# Designing a minibinder against a DUF1273 family protein

The target is a DUF1273 family protein from Candidatus Borkfalkia. All structures and outcomes here come from computer prediction, with nothing measured.

Target sequence: MKCALTGHRVLEKNFSLTALEEKLTEIIESGAGTFYCGMALGFDLACLGILASLKRERPLRLVACVPCADQSARYPYEMRRLYEELLEECDEKIVLHEHYEEGCMFERNRRMVDECDLVFAYLYAKRGGTYYTVRYAEKKGKRIIFY

Starting binder: MTVEEILKEFEEDMEELMKNNPEHAEFIKDTAKEAKEKIEEMEKKVKSKEDEEKFVEDVKKEVKLAVIKVLTHISVEYLKQ

This is the structural model for those sequences.
């Protein structure tokens, strides 16, 4: 079973990494063995950090679905290093474009929803790429689990 | 590495991040405090040698996740400019 990760980049003040790990563990125990991560700041990388740790003890496959190869180019140095470290934890890397192109983030999100059986979403606002992705997943009849 | 060594490196990393990002110092300090409090609660549950080995790995995970949370916050704010 394949799970697509989607969530807001801004983690609200009370965002719980403990609660996130508990929820990811439940999803894994329900049969999810493969996770697709868009490598975006916030929810995506928080999830990937937890999944990379769990992968040491569980048979998990991690797929990075990157909208453009230069996604992290503007990140602060320490974040760019962390991004690259987490990317190396992934078993497969899908890169849609070499450079940023208008709409590539939505294209990446659609690709992940299309390839996955369920979506795990961190959605607290009806705007942005996460909202679009959840709406797309609903239209495609995918199961959606909310953080 | 021992838990003491892991926590020492974590504190040094957080102090360096606060020095380099003074506008985020309170957020960084609060996040580090949350991680340390969680690690303290986990330590209370350590009773066996198997628990001790798991505790070391759990501490490594918790400090890493705290760094992810801090760097994500800094990066999002940086990119808003």
């Amino acid at each position: 079973m394949k799970c697509a990760l989607t969530g807001h980049r801004v983690l609200e003040k009370n965002f719980s990494l403990t609660a996130l790990e508990e929820k990811l563990t439940e999803i894994i125990e329900s049969g999810a063995g493969t996770f697709y991560c868009g490598m975006a700041l916030g929810f995506d990388l928080a999830c990937l950090g937890i999944l990379a740790s769990l992968k040491r003890e569980r048979p998990l496959r991690l797929v990075a679905c990157v909208p453009c190869a230069d996604q992290s180019a503007r990140y602060p140095y320490e974040m760019r290093r962390l991004y690259e470290e987490l990317l190396e934890e992934c078993d497969e890397k899908i890169v849609l474009h070499e450079h940023y192109e208008e709409g590539c983030m939505f294209e990446r999100n659609r690709r992940m929803v299309d390839e996955c059986d369920l979506v795990f979403a961190y959605l607290y606002a009806k705007r942005g790429g996460t909202y679009y992705t959840v709406r797309y997943a609903e239209k495609k009849g995918k199961r959606i689990i909310f953080y | 590495m021992t838990v003491e060594e892991i926590l020492k490196e974590f504190e040094e990393d957080m102090e360096e991040l606060m020095k380099n990002n003074p506008e985020h110092a309170e957020f960084i300090k609060d996040t580090a405090k949350e991680a340390k409090e969680k690690i303290e609660e986990m330590e209370k549950k350590v009773k066996s040698k198997e628990d001790e080995e798991k505790f070391v790995e759990d501490v490594k995970k918790e400090v890493k996740l705290a760094v992810i949370k801090v760097l994500t916050h800094i990066s999002v704010e940086y990119l808003k400019q």

The 81-residue binder lies against the target mainly through helix 3. Its Leu65 rests on target Gly49 and Ile50, its Ile68 on Leu45, Leu82 and Leu86, and its Val76 on Arg9 and Leu41. Binder Lys61 and Lys64 form salt bridges with target Glu21 and Glu85, respectively.

Each mutant alters the current lead, the best binder so far, which is initially this design.

## Mutant 1

Problem: In helix 3, binder Ile68 nestles among target Leu45, Leu82 and Leu86. What does I68M do?

Solution: It is predicted to weaken binding. Methionine touches target Leu45 and Ala46 but leaves the other leucines, and the binder shifts. Branched isoleucine probably fits this hydrophobic patch better.

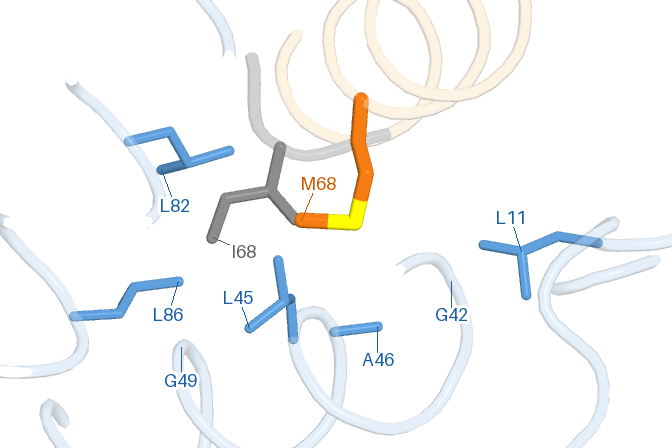
I68M near target Leu45, Leu82 and Leu86, with the old side chain gray, the new one orange and target residues blue. Here and below, any dashes link polar atoms that lie close in one sampled model; the description keeps to bonds found in a majority of the models.

## Mutant 2

Problem: In helix 3, binder Lys69 touches target Leu17 and hydrogen-bonds to Phe15's backbone, while binder Thr72 rests on Gly42. How does K69A/T72S fare?

Solution: The modelled interface improves greatly, making this the current lead. The binder shifts, with Ala69 against target Leu17 and Ser72 hydrogen-bonding to the backbones of target Leu11 and Gly42. Smaller side chains may let the helix settle closer, though neither mutation can be credited alone.

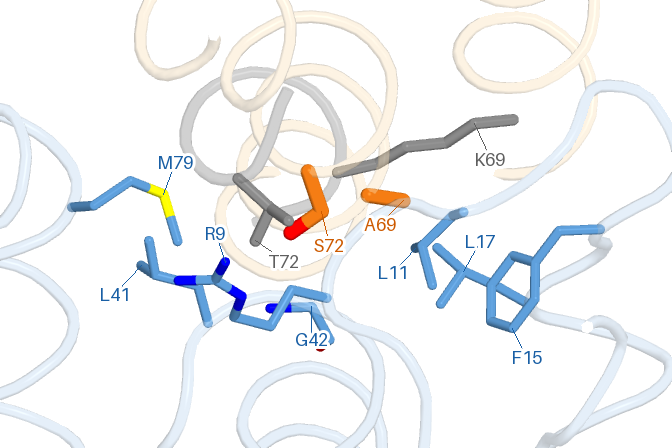
K69A/T72S near target Leu11, Phe15, Leu17 and Gly42.

## Mutant 3

Problem: In helix 2, binder Phe27 contacts target Lys13 and Phe15, and binder Lys38 pairs with Glu21. What follows from F27M/K38L?

Solution: The calculation strongly disfavors it and finds no reliable placement for the binder. Losing the aromatic ring, the salt bridge or both could be responsible.

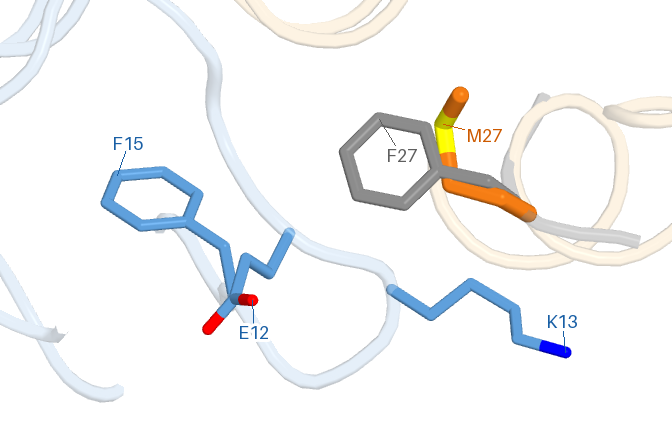
F27M, overlaid on the earlier pose, near target Lys13 and Phe15.

## Mutant 4

Problem: Binder Glu34, in helix 2, hydrogen-bonds to target Ser16. What is the effect of E34D?

Solution: Predicted binding weakens sharply. Aspartate keeps the charge but holds no consistent target contact, perhaps because it is too short in this lead's pose.

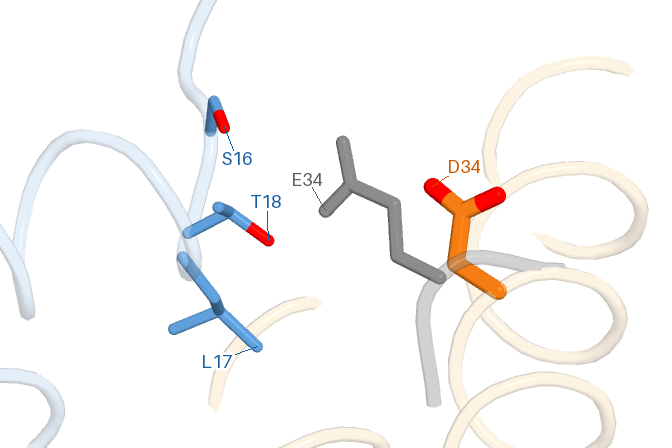
E34D near target Ser16 and Thr18.

## Mutant 5

Problem: E34Q keeps the length of the binder side chain that reaches target Ser16 but removes its charge. What happens?

Solution: The modelled interface deteriorates markedly. Glutamine hydrogen-bonds to target Ser16 and Thr18, so the contacts do not explain the loss.

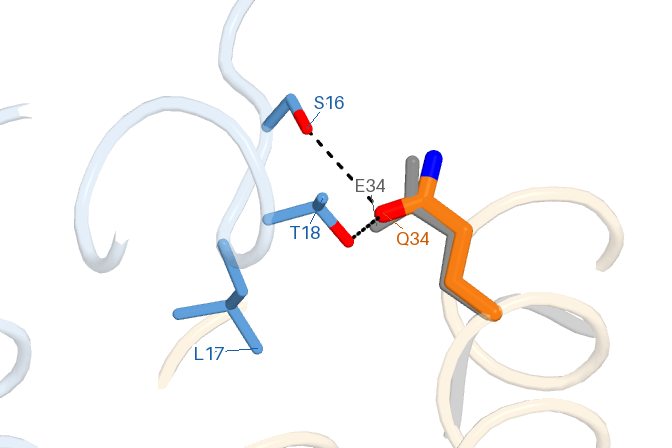
E34Q near target Ser16 and Thr18.

## Mutant 6

Problem: Binder Leu65, in helix 3, lies against target Leu17, Gly49 and Ile50. How does L65H compare?

Solution: It is predicted to strengthen binding and becomes the current lead. Histidine still covers target Gly49 and Ile50 and adds hydrogen bonds to Ser53 and Gly49's backbone, apparently suiting a partly polar surface. Binder Glu34 also gains a bond to target Leu17's backbone.

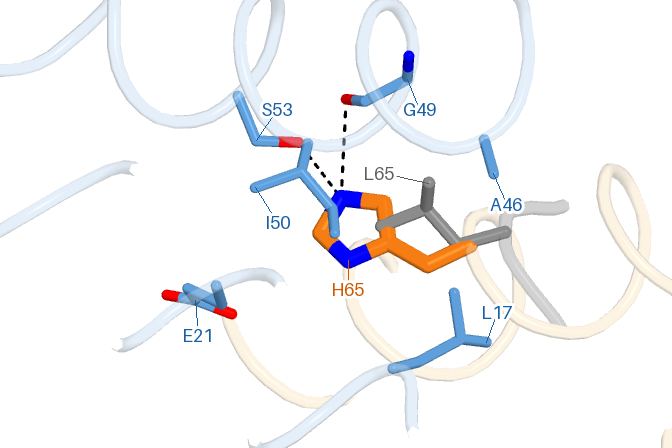
L65H near target Gly49, Ile50 and Ser53.

## Mutant 7

Problem: Binder Ala69 touches target Leu17. What comes of the larger hydrophobic side chain in A69L?

Solution: The mutant is heavily disfavored by the calculation, which cannot place it with confidence. Although the starting pose accommodated lysine, the present one may leave little room here.

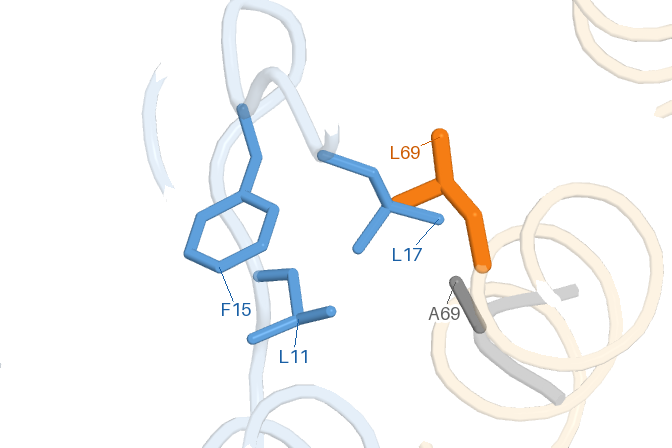
A69L near target Leu11, Phe15 and Leu17.

## Mutant 8

Problem: A69E puts a charge where binder Ala69 meets target Leu17. What is the result?

Solution: Predicted binding is much weaker, and no dependable pose emerges. Since leucine fares similarly, bulk is the likely shared problem, and burying a carboxylate may add to it.

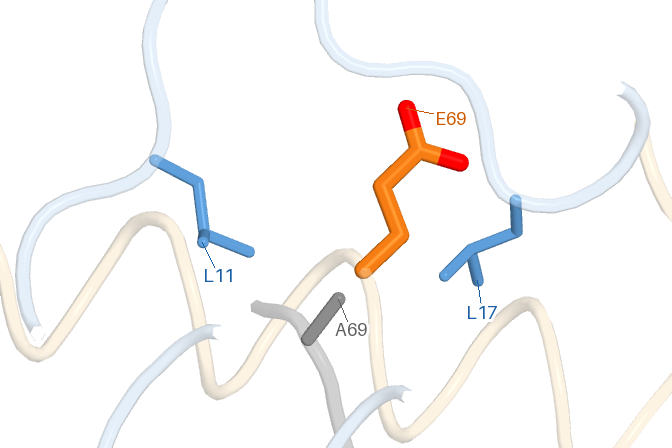
A69E near target Leu11 and Leu17.

## Mutant 9

Problem: Binder His73, in helix 3, only grazes target Val10 and Leu11. What does H73F change?

Solution: The modelled interface deteriorates severely, leaving the binder's position uncertain. A larger ring without hydrogen-bonding groups may fit poorly beside this target loop.

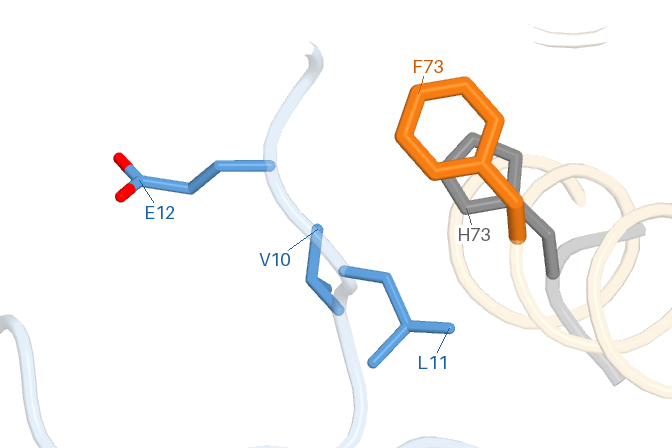
H73F near target Val10, Leu11 and Glu12.

## Mutant 10

Problem: Binder His65 covers target Gly49 and Ile50 and hydrogen-bonds to Gly49 and Ser53. How does H65S perform?

Solution: It is predicted to weaken binding greatly. Serine merely brushes target Leu17, Gly49 and Ile50, and the hydrogen bonds vanish. Polarity without reach seems insufficient.

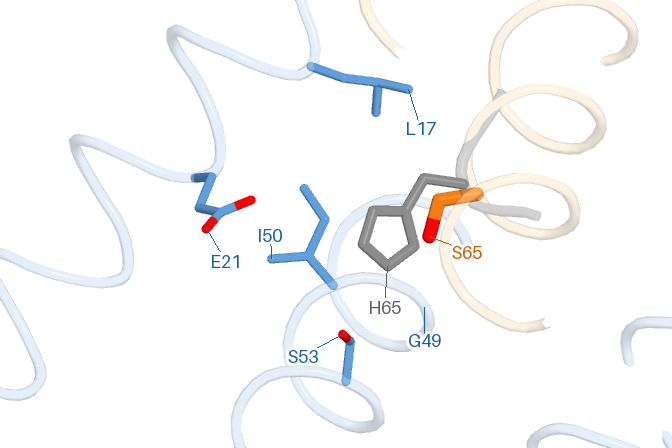
H65S near target Gly49, Ile50 and Ser53.

## Mutant 11

Problem: Binder Glu34 hydrogen-bonds along target Ser16, Leu17 and Thr18, and binder Ser72 to Gly42's backbone. What does E34M/S72A do?

Solution: The calculation shows essentially no change, so the current lead stays. The binder adopts a different pose, with Met34 lacking a stable partner and Ala72 touching target Leu82. This rearrangement may offset the lost bonds, so it says little about either mutation in the lead's pose.

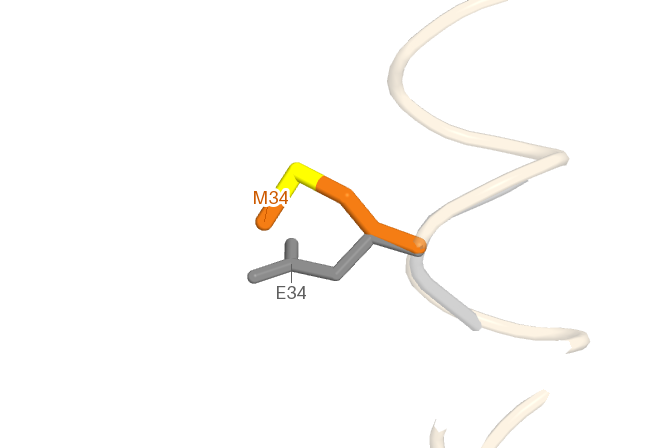
E34M, with the earlier binder overlaid on the new pose and no target residue close enough to draw.

## Mutant 12

Problem: E34A removes the binder carboxylate that bonds to target Ser16, Leu17 and Thr18, leaving Ser72 intact. What follows?

Solution: The calculation strongly disfavors it and settles on no trustworthy arrangement. Those hydrogen bonds probably help anchor the lead's pose.

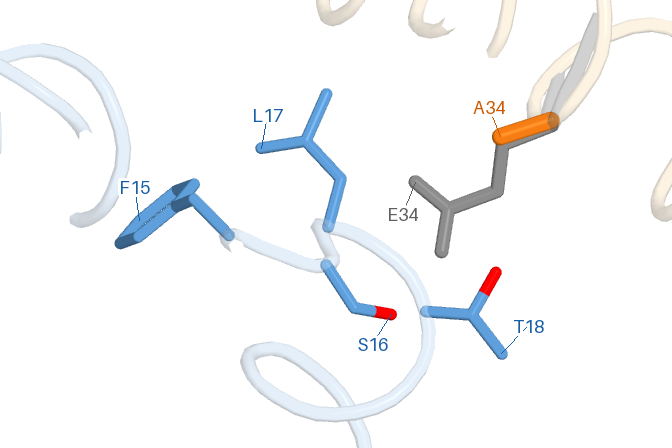
E34A, overlaid on the earlier pose, near target Ser16, Leu17 and Thr18.

## Mutant 13

Problem: Binder Glu26, in helix 2, makes glancing contact with target Lys13. What is the effect of E26Y?

Solution: Predicted binding stays about level, and the mutation is not kept. Tyrosine leans on target Lys13, but this seemingly peripheral contact adds little.

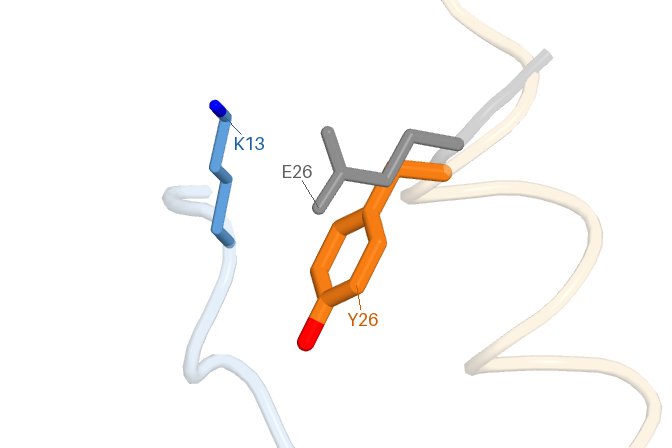
E26Y beside target Lys13.

## Mutant 14

Problem: Binder His73 lightly touches target Val10 and Leu11. How does H73N fare?

Solution: The modelled interface improves, and this becomes the current lead. Asparagine sits against target Leu11 and hydrogen-bonds to its backbone. A compact amide seems to suit this loop better than either histidine's or phenylalanine's ring.

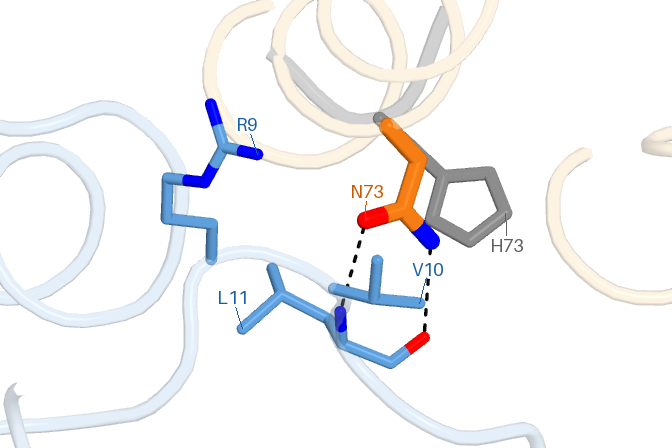
H73N near target Arg9, Val10 and Leu11.

## Mutant 15

Problem: Binder Glu34 now lies against target Ser16 and Thr18, bonding to both and to Leu17's backbone. What does E34D do with His65 and Asn73 present?

Solution: Predicted binding is roughly unchanged, and the lead keeps glutamate. This time aspartate hydrogen-bonds to target Thr18's side chain and backbone. The intervening mutations may hold the binder where a shorter acid can reach.

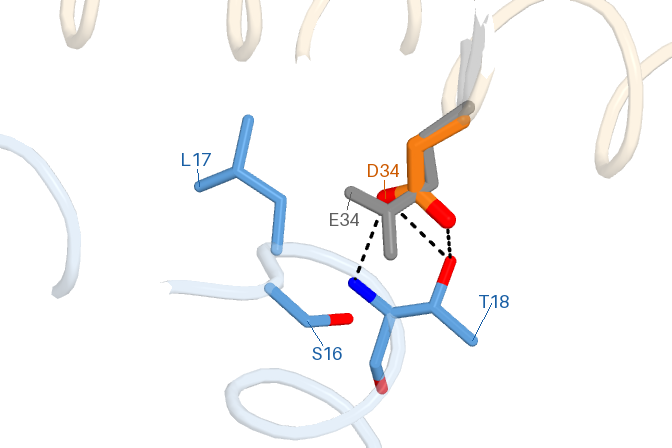
E34D near target Ser16, Leu17 and Thr18.

## Mutant 16

Problem: Binder Ala66, in helix 3, just skims target Leu17. What comes of A66W?

Solution: It is disfavored by the calculation. Tryptophan does press against target Leu17, so the contacts leave the loss unexplained, though crowding is possible.

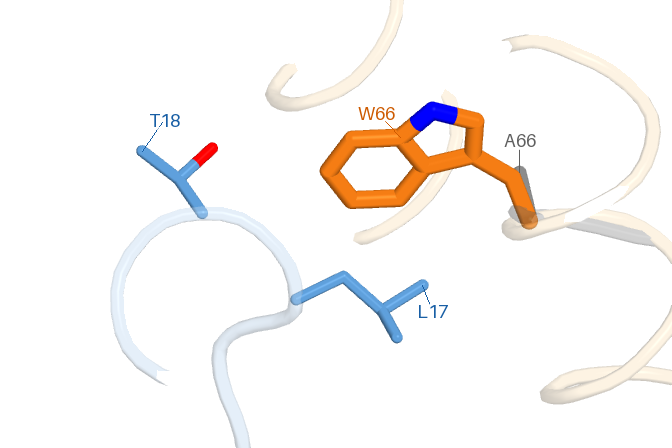
A66W near target Leu17 and Thr18.

## What this target wants

The best design is mutant 14, carrying L65H/K69A/T72S/H73N. Its modelled interface is confident, and its predicted binding is far stronger than the starting design's.

Final binder: MTVEEILKEFEEDMEELMKNNPEHAEFIKDTAKEAKEKIEEMEKKVKSKEDEEKFVEDVKKEVKHAVIAVLSNISVEYLKQ

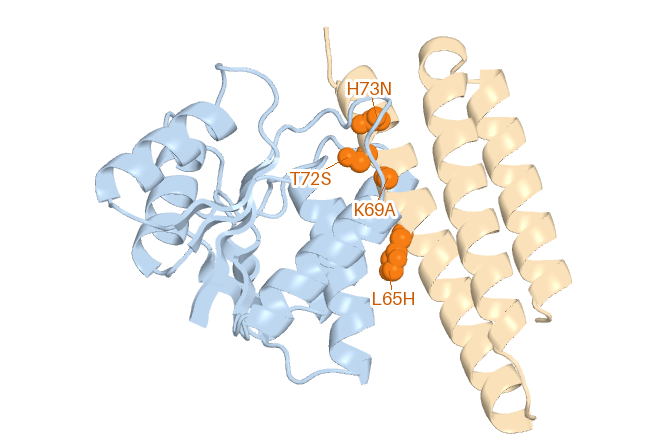
The final complex, with the target pale blue, the binder pale orange and the side chains that differ from the start as orange spheres.

Along binder helix 3, the predictions favor histidine at 65, bonding to target Gly49 and Ser53, and branched, hydrophobic isoleucine at 68, against target Leu45, Leu82 and Leu86. They favor small residues at 66 and 69 beside target Leu17, and compact polar ones at 72 and 73, where serine and asparagine reach the backbones of target Gly42 and Leu11. Ala69 and Ser72 are supported as a pair. Binder Ser75, Val76, Tyr78 and Leu79 extend the interface but are untested.

On helix 2, the predictions favor an acid at 34 facing target Ser16 to Thr18, with glutamate more dependable than aspartate. Binder Phe27 and Lys38 seem worth keeping, although they are only tested together, while tyrosine at 26 makes little difference.

In this pose, the calculations argue against bulk at binder positions 66 and 69, phenylalanine at 73, methionine at 68, a short side chain at 65, and glutamine or alanine at 34.